The target is a type II toxin-antitoxin system RelE/ParE family toxin.

Target sequence: MSQIRYNNTTNWKIIYFSESVQQEILVMPAGFLARYLRYSDRMEVFGPDLGMPHTRAMGEGLFELRLKATEGIARVFYCTVDGKKIVVLHQFIKKTGKTPSREFETARRRMREVKKNANTQRT

Starting minibinder sequence: EPEVSYSPNLFPDGGDYFHLNLEVTDKENGKTYTVYLPIPHSDKPDASYLREILNSKRLKELARAVVEEEREEEEEEEEEDFDDEDDDE

Predicted starting complex, target first:
């Protein structure tokens, strides 16, 4: 029963690396979007690490949300920054059983950019 | 396929942003769910973009997917595919 919400002033906030990333999430096939919305709502209450099989911690504050639906398999990469913020970095739909290395590179590059900007604002 | 009803609501959040939620009802058991769609937080929502995501066919597909997810959670007496390992490098 989840009628009572704990998402008060201490909840995590989900933001997006860019409007383009946000748009790509919103136009995903419905099965992926429904699962994304469910898990993102839980992350706002419980934080970035919901545990396997739904999320995987990748190290250095990088996380992977694993979406499995009738449309196939999708992945959403996100990271954390100070202030209880989760930054959605990149998503893709798996076409094969292997994750292309460029998808990891994109997510890691965007994470570094996000953390660099956060550190700059702190100084 | 679940029989559903749904209503989208758009409201301001006290600033220049809009919140969009979708209230979904599973007609078989009367349970309701609210999901929050992350829309771009620009000064104005892009009307053509919102029209794409607020398309009645797309909203119905989303509403059905939401109910299917919630029903799966209610029926999870068996773990489904929780050890899905990707081909890591």

All structures and binding effects here are predicted by computation, not measured in a laboratory.

The starting binder is the first working design. Its Glu73, in helix 2, lies against target Arg38 and forms salt bridges with Arg38 and Arg42. Does changing Glu73 to Met send binding up, down or leave it flat?

Prediction: Up, and this candidate becomes the working design. Met73 rests against target Arg35, Arg38 and Tyr39, while binder Glu76 gains a salt bridge to Arg35. Broader nonpolar contact may offset the lost charge pairing.

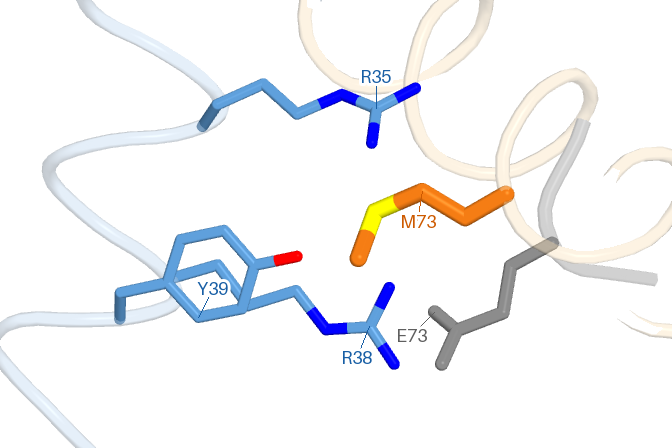
Glu73 to Met near target Arg35, Arg38 and Tyr39, with the old side chain gray, the new one orange and target residues blue. Here and below, any dashes link polar atoms that lie close in one sampled model; a bond that most other predictions lack is treated as absent in the text.

Binder Leu62, in helix 2, sits against target Leu33 and Ala34. With Leu62 to Pro, is binding better or worse than in the working design?

Prediction: Far worse, and no reliable bound structure emerges. Proline probably both disrupts the helix and removes a well-fitted hydrophobic contact.

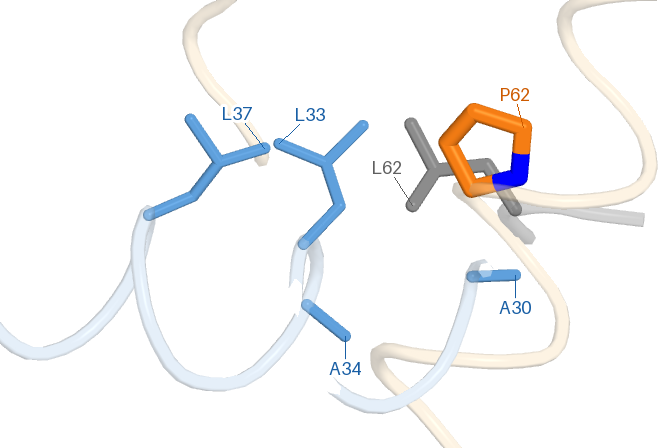
Leu62 to Pro, overlaid near target Ala30, Leu33, Ala34 and Leu37.

Binder Lys44 is a loop residue with no lasting target contact. Would Lys44 to Gly count as an affinity-maturing change?

Prediction: No, affinity stays about flat, and Lys44 remains. Glycine makes no steady contact either. Binder Pro38 loses its packing against target Tyr16 and Leu26, apparently at little cost.

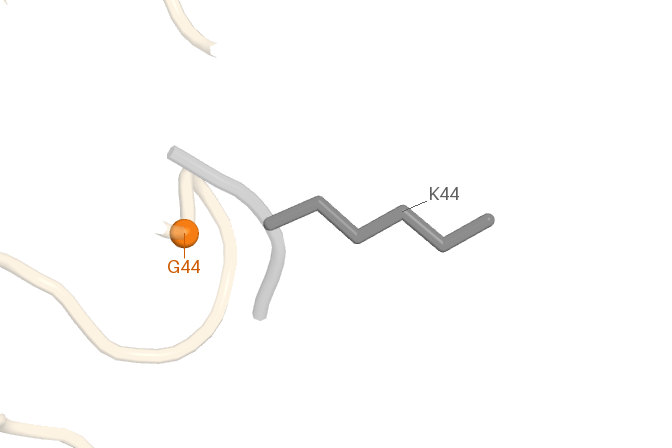
Lys44 to Gly, with no target residue close enough to draw.

Binder Leu62 meets target Leu33 and Ala34, while in the tail Asp81 grazes target Lys68 and Phe82 rests on Pro53. Is combining Leu62 to Glu, Asp81 to Gly and Phe82 to Met bad news for binding?

Prediction: Yes, binding suffers badly, and the complex cannot be modelled with confidence. A charge on a hydrophobic patch is the likely problem, though the three changes cannot be separated.

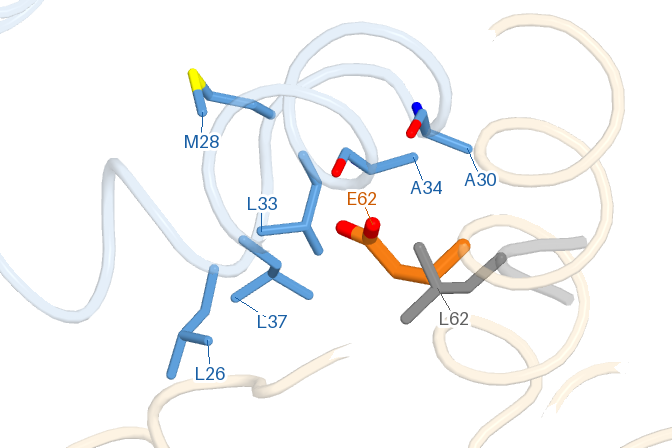
Leu62 to Glu, overlaid near target Leu26, Met28, Ala30, Leu33, Ala34 and Leu37.

Binder Ile39, in strand 3, brushes target Gln22, and Asp83, in the tail, brushes Lys68. Would one anticipate weaker binding from Ile39 to Leu with Asp83 to Leu?

Prediction: No, binding is comparable, and neither change is kept. Leu39 skims target Gln22 and Leu26, and Leu83 skims Met52, Pro53 and Arg66. Binder Pro40 gains contact with Leu26, but these additions seem too light to matter.

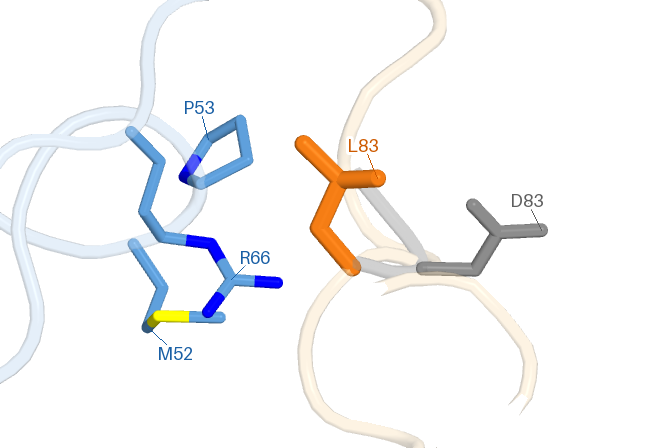
Asp83 to Leu near target Met52, Pro53 and Arg66.

Binder Ile39 grazes target Gln22, Tyr49 in helix 1 lies on Gln23, and Leu62 meets Leu33 and Ala34. Up, down or flat for Ile39 to Ser, Tyr49 to Phe and Leu62 to Trp together?

Prediction: Sharply down, with no dependable binding arrangement. Tryptophan may be too bulky at position 62, although the other changes could contribute.

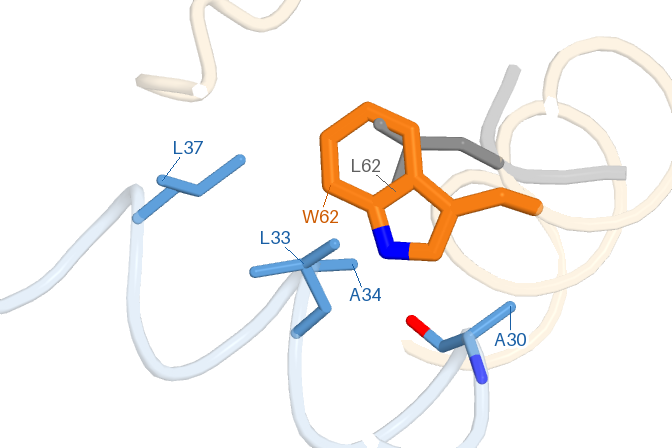
Leu62 to Trp, overlaid near target Ala30, Leu33, Ala34 and Leu37.

Binder Phe11, in strand 1, has no steady target contact, Glu72 in helix 2 brushes target Arg35 and Thr70, and Phe82 rests on Pro53. Is binding better or worse with Phe11 to Met, Glu72 to Pro and Phe82 to Tyr?

Prediction: Worse, so the working design stands. None of the new residues holds a target contact, and the binder shifts. Its Leu37 reaches target Leu26, but Met73 leaves Arg35 and Arg38, and Pro38 leaves Tyr16. Proline distorting helix 2 is a plausible, unproven cause.

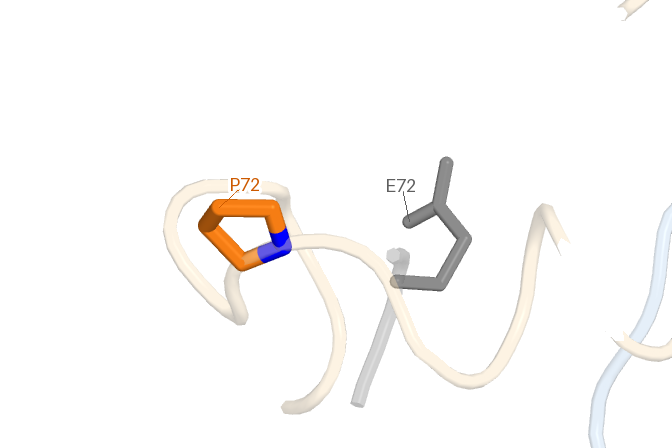
Glu72 to Pro, with no target residue near enough to show.

Binder Glu52, in helix 1, lightly touches target Gln23 and Val27. Would Glu52 to Phe mature affinity?

Prediction: No, it erodes affinity and is dropped. The ring settles on target Val27, but the binder moves. Its Glu69 gains contact with target Arg38, while Met73 and Glu76 lose Arg35 and Pro38 loses Tyr16. Accommodating the ring seems to cost more than it earns.

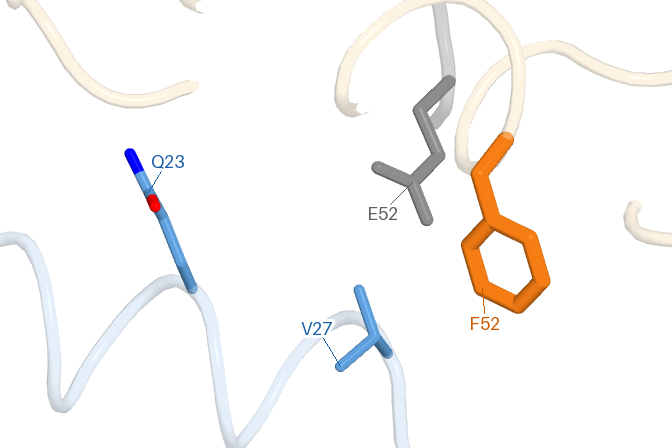
Glu52 to Phe beside target Gln23 and Val27.

Binder Asp83, in the tail, only grazes target Lys68. Is Asp83 to Met bad news for binding?

Prediction: No, it is neutral news, and Asp83 stays. Methionine finds no lasting contact, suggesting that this position contributes little.

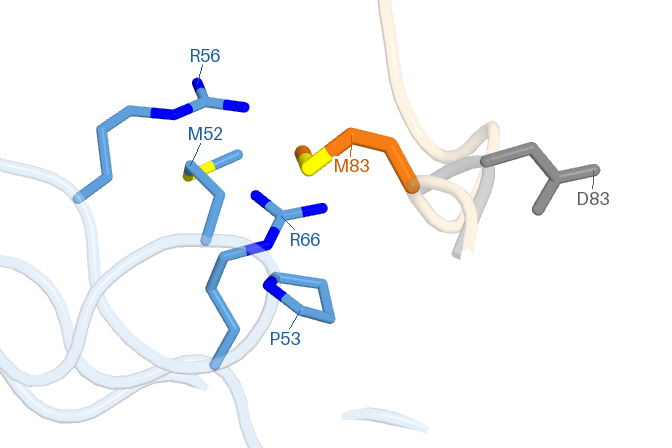
Asp83 to Met near target Met52, Pro53, Arg56 and Arg66.

In binder strand 3, Val35 lies on target Leu37, and Pro40 on Glu19 and Gln22. Would one anticipate weaker binding from Val35 to Leu with Pro40 to Lys?

Prediction: No, binding is comparable, and the pair is not adopted. Leu35 keeps the contact with target Leu37, Lys40 makes a backbone hydrogen bond to Gln22, and binder Leu37 reaches Leu26. Binder Pro38 loses its own bond to Gln22 and its packing on Tyr16 and Leu26, so gains and losses may cancel.

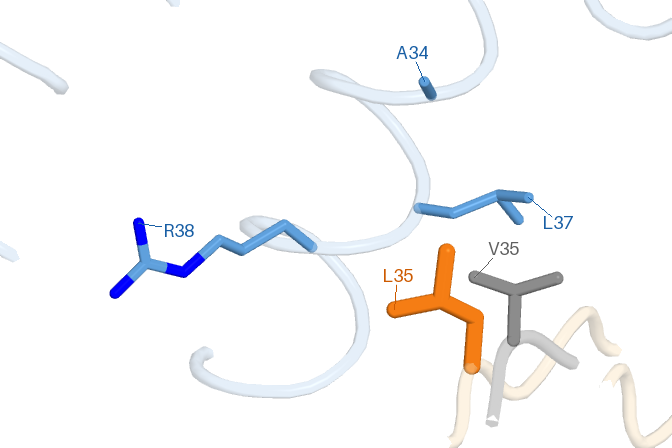
Val35 to Leu near target Ala34, Leu37 and Arg38.

Binder Leu20, in strand 2, has no steady target contact. Pro38 meets target Tyr16 and Leu26 and hydrogen-bonds through its backbone to Gln22, while Pro40 meets Glu19 and Gln22. Up, down or flat for Leu20 to Phe, Pro38 to Lys and Pro40 to Lys?

Prediction: Up, and all three enter the working design. Phe20 makes no steady contact and Lys38 only brushes target Gln22. As the binder shifts, Lys40 and Ser42 form backbone hydrogen bonds to target Gln22 and Glu19 respectively, and binder Leu37 reaches Leu26, though Met73 and Glu76 lose Arg35. Removing both prolines may let the strand settle better, but no single change can be credited.

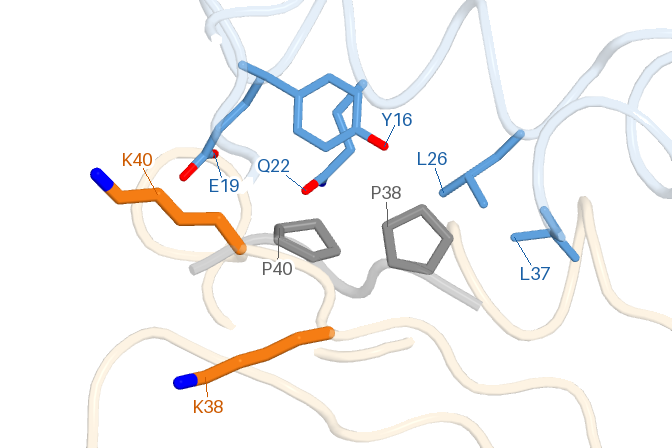
Pro38 to Lys and Pro40 to Lys near target Tyr16, Glu19, Gln22, Leu26 and Leu37.

In binder helix 2, Glu69 now lies against target Arg35, and Met73 against Arg38. Is binding better or worse with Glu69 to Val and Met73 to Glu?

Prediction: Better, and both are carried forward. Val69 nestles against target Ala34, Arg35 and Arg38. The restored Glu73 lies along Arg38, forms a salt bridge with it and hydrogen-bonds to Tyr39. Since methionine won earlier, the preferred residue at 73 may depend on its neighbours, with valine now supplying the nonpolar contact.

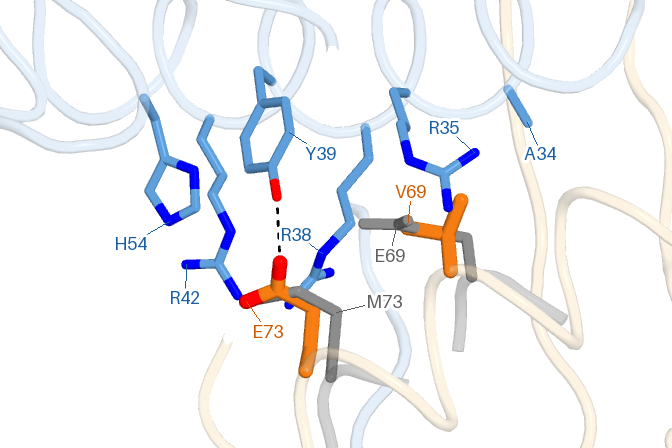
Glu69 to Val and Met73 to Glu near target Ala34, Arg35, Arg38, Tyr39, Arg42 and His54.

Binder Ile39 now rests on target Gln22 and Leu26, while Glu73 engages Arg38 and Tyr39. Would Ile39 to Arg with Glu73 to Gly mature affinity?

Prediction: No, affinity erodes, and both are discarded. Arg39 and the Lys38 backbone hydrogen-bond to target Gln22, but the binder shifts, Lys40 loses its bond there, and positions 37 and 39 leave target Leu26. Gly73 holds no contact and may also loosen the helix. Either change could be responsible.

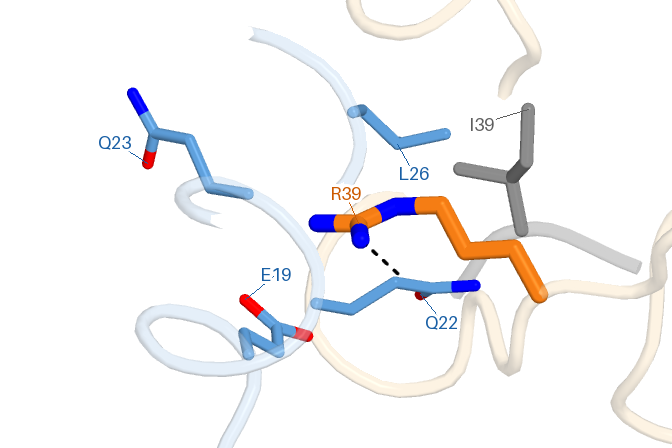
Ile39 to Arg near target Glu19, Gln22, Gln23 and Leu26.

Binder Tyr49, in helix 1, lies against target Gln23. Is Tyr49 to Met bad news for binding?

Prediction: Yes, binding suffers, so tyrosine stays. Methionine touches both target Gln23 and Leu26, but binder Leu62 loses contact with target Leu37. The rigid ring may help seat the binder in a way a flexible chain cannot.

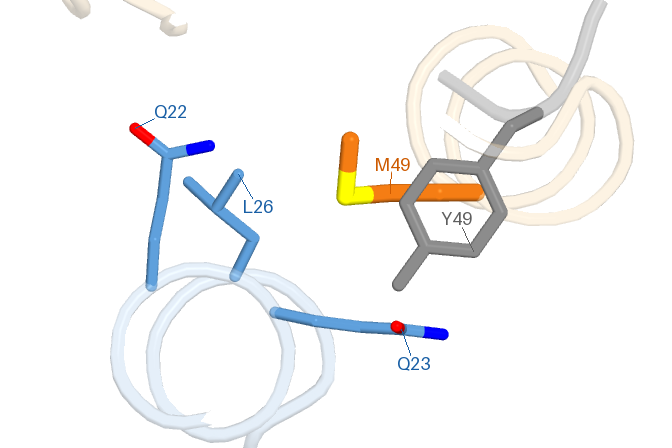
Tyr49 to Met near target Gln22, Gln23 and Leu26.

Binder Pro45, in the loop before helix 1, makes no steady target contact. Would one anticipate weaker binding from Pro45 to Ile?

Prediction: No, better binding is anticipated, and Ile45 joins the working design. It fits against target Glu19, Gln22 and Gln23. The binder shifts, Lys44 takes over the backbone hydrogen bond to Glu19 from Ser42, and binder Leu37 leaves target Leu26. The branched side chain probably helps by covering the nonpolar stems of these polar residues.

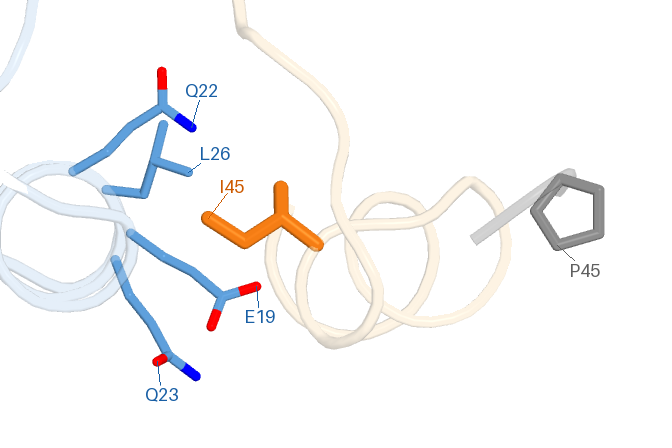
Pro45 to Ile near target Glu19, Gln22, Gln23 and Leu26.

Binder Phe82, in the tail, rests on target Pro53. Up, down or flat for Phe82 to Tyr alone?

Prediction: Flat, and Phe82 is retained. Tyrosine holds no steady contact, and binder Asp84 loses a salt bridge to target Arg75. Both interactions appear dispensable.

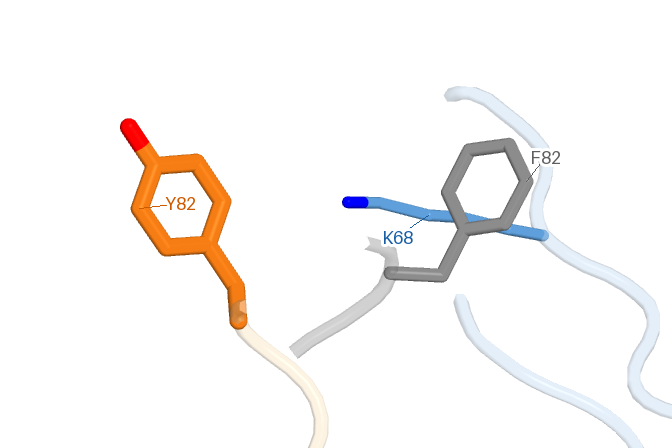
Phe82 to Tyr near target Lys68.

Binder Asp43, in a loop, brushes target Glu19, Ile53 in helix 1 covers Leu26 and Val27, and the terminal Glu89 has no steady contact. Is binding better or worse with Asp43 to Pro, Ile53 to Leu and Glu89 to Gln?

Prediction: Neither, it is about the same, and none is kept. Pro43 still brushes target Glu19, and Gln89 stays free. Leu53 holds target Leu26, which may suffice even though it and binder Arg58 lose Val27.

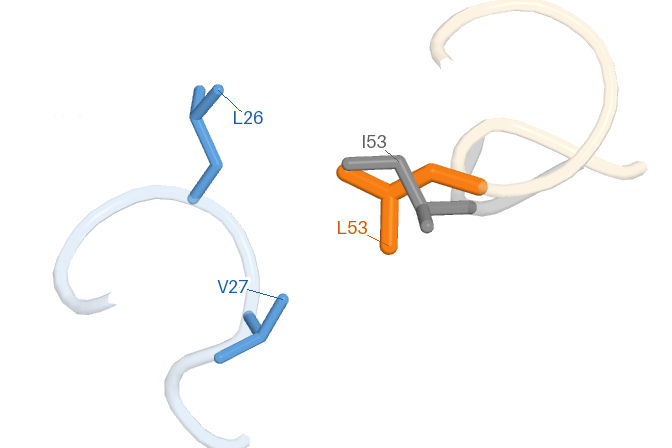
Ile53 to Leu beside target Leu26 and Val27.

Binder Asp84, in the tail, forms salt bridges with target Arg66 and Arg75. Would Asp84 to Ala mature affinity?

Prediction: No, affinity stays about flat, and the working design is unchanged. Alanine loses both bridges, which suggests that charge pairs on a mobile, exposed tail add little.

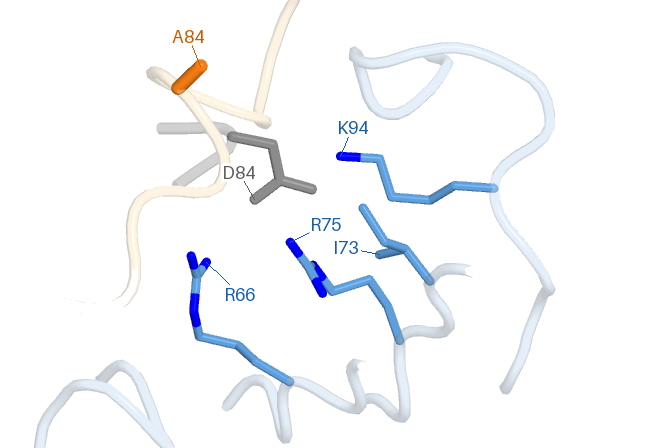
Asp84 to Ala near target Arg66, Ile73, Arg75 and Lys94.

The best design overall carries Leu20 to Phe, Pro38 to Lys, Pro40 to Lys, Pro45 to Ile and Glu69 to Val, with position 73 back to Glu. It is predicted to bind far better than the start, through a confidently modelled interface.

Final sequence: EPEVSYSPNLFPDGGDYFHFNLEVTDKENGKTYTVYLKIKHSDKIDASYLREILNSKRLKELARAVVEVEREEEEEEEEEDFDDEDDDE

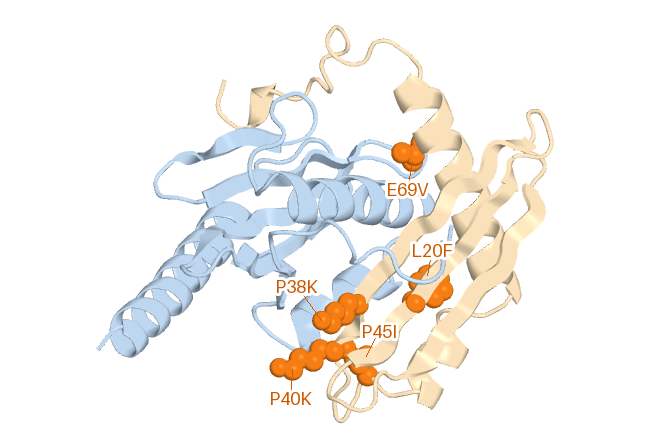
The final complex, with the target pale blue, the binder pale orange and side chains that differ from the start as orange spheres.

The predictions favor a binder that covers the target's hydrophobic stretch from Leu26 to Leu37 with moderately sized nonpolar side chains. Binder Leu62 appears central, meeting target Leu33, Ala34 and Leu37, and every candidate replacing it fares far worse. Around it, binder Val35 and Leu37 meet target Leu37, Ile39 and Ile53 cover Leu26, and Ala65 faces Ala30. Binder Arg58 adds hydrogen bonds to the target backbone at Leu26 and Met28.

Along target Glu19, Gln22 and Gln23, the predictions favor a branched hydrophobic residue at binder position 45, tyrosine at 49 and backbone hydrogen bonds from 40 and 44, with lysines replacing prolines 38 and 40 as part of a combined change. Toward target Arg35, Arg38 and Arg42, they favor nonpolar Val69 alongside glutamates at 70, 72 and 73.

They disfavor proline or glycine in helix 2, charge or bulk at 62, phenylalanine at 52 and methionine at 49, though several of these appear only in combinations. Changes confined to the acidic tail make little predicted difference, even when they remove salt bridges.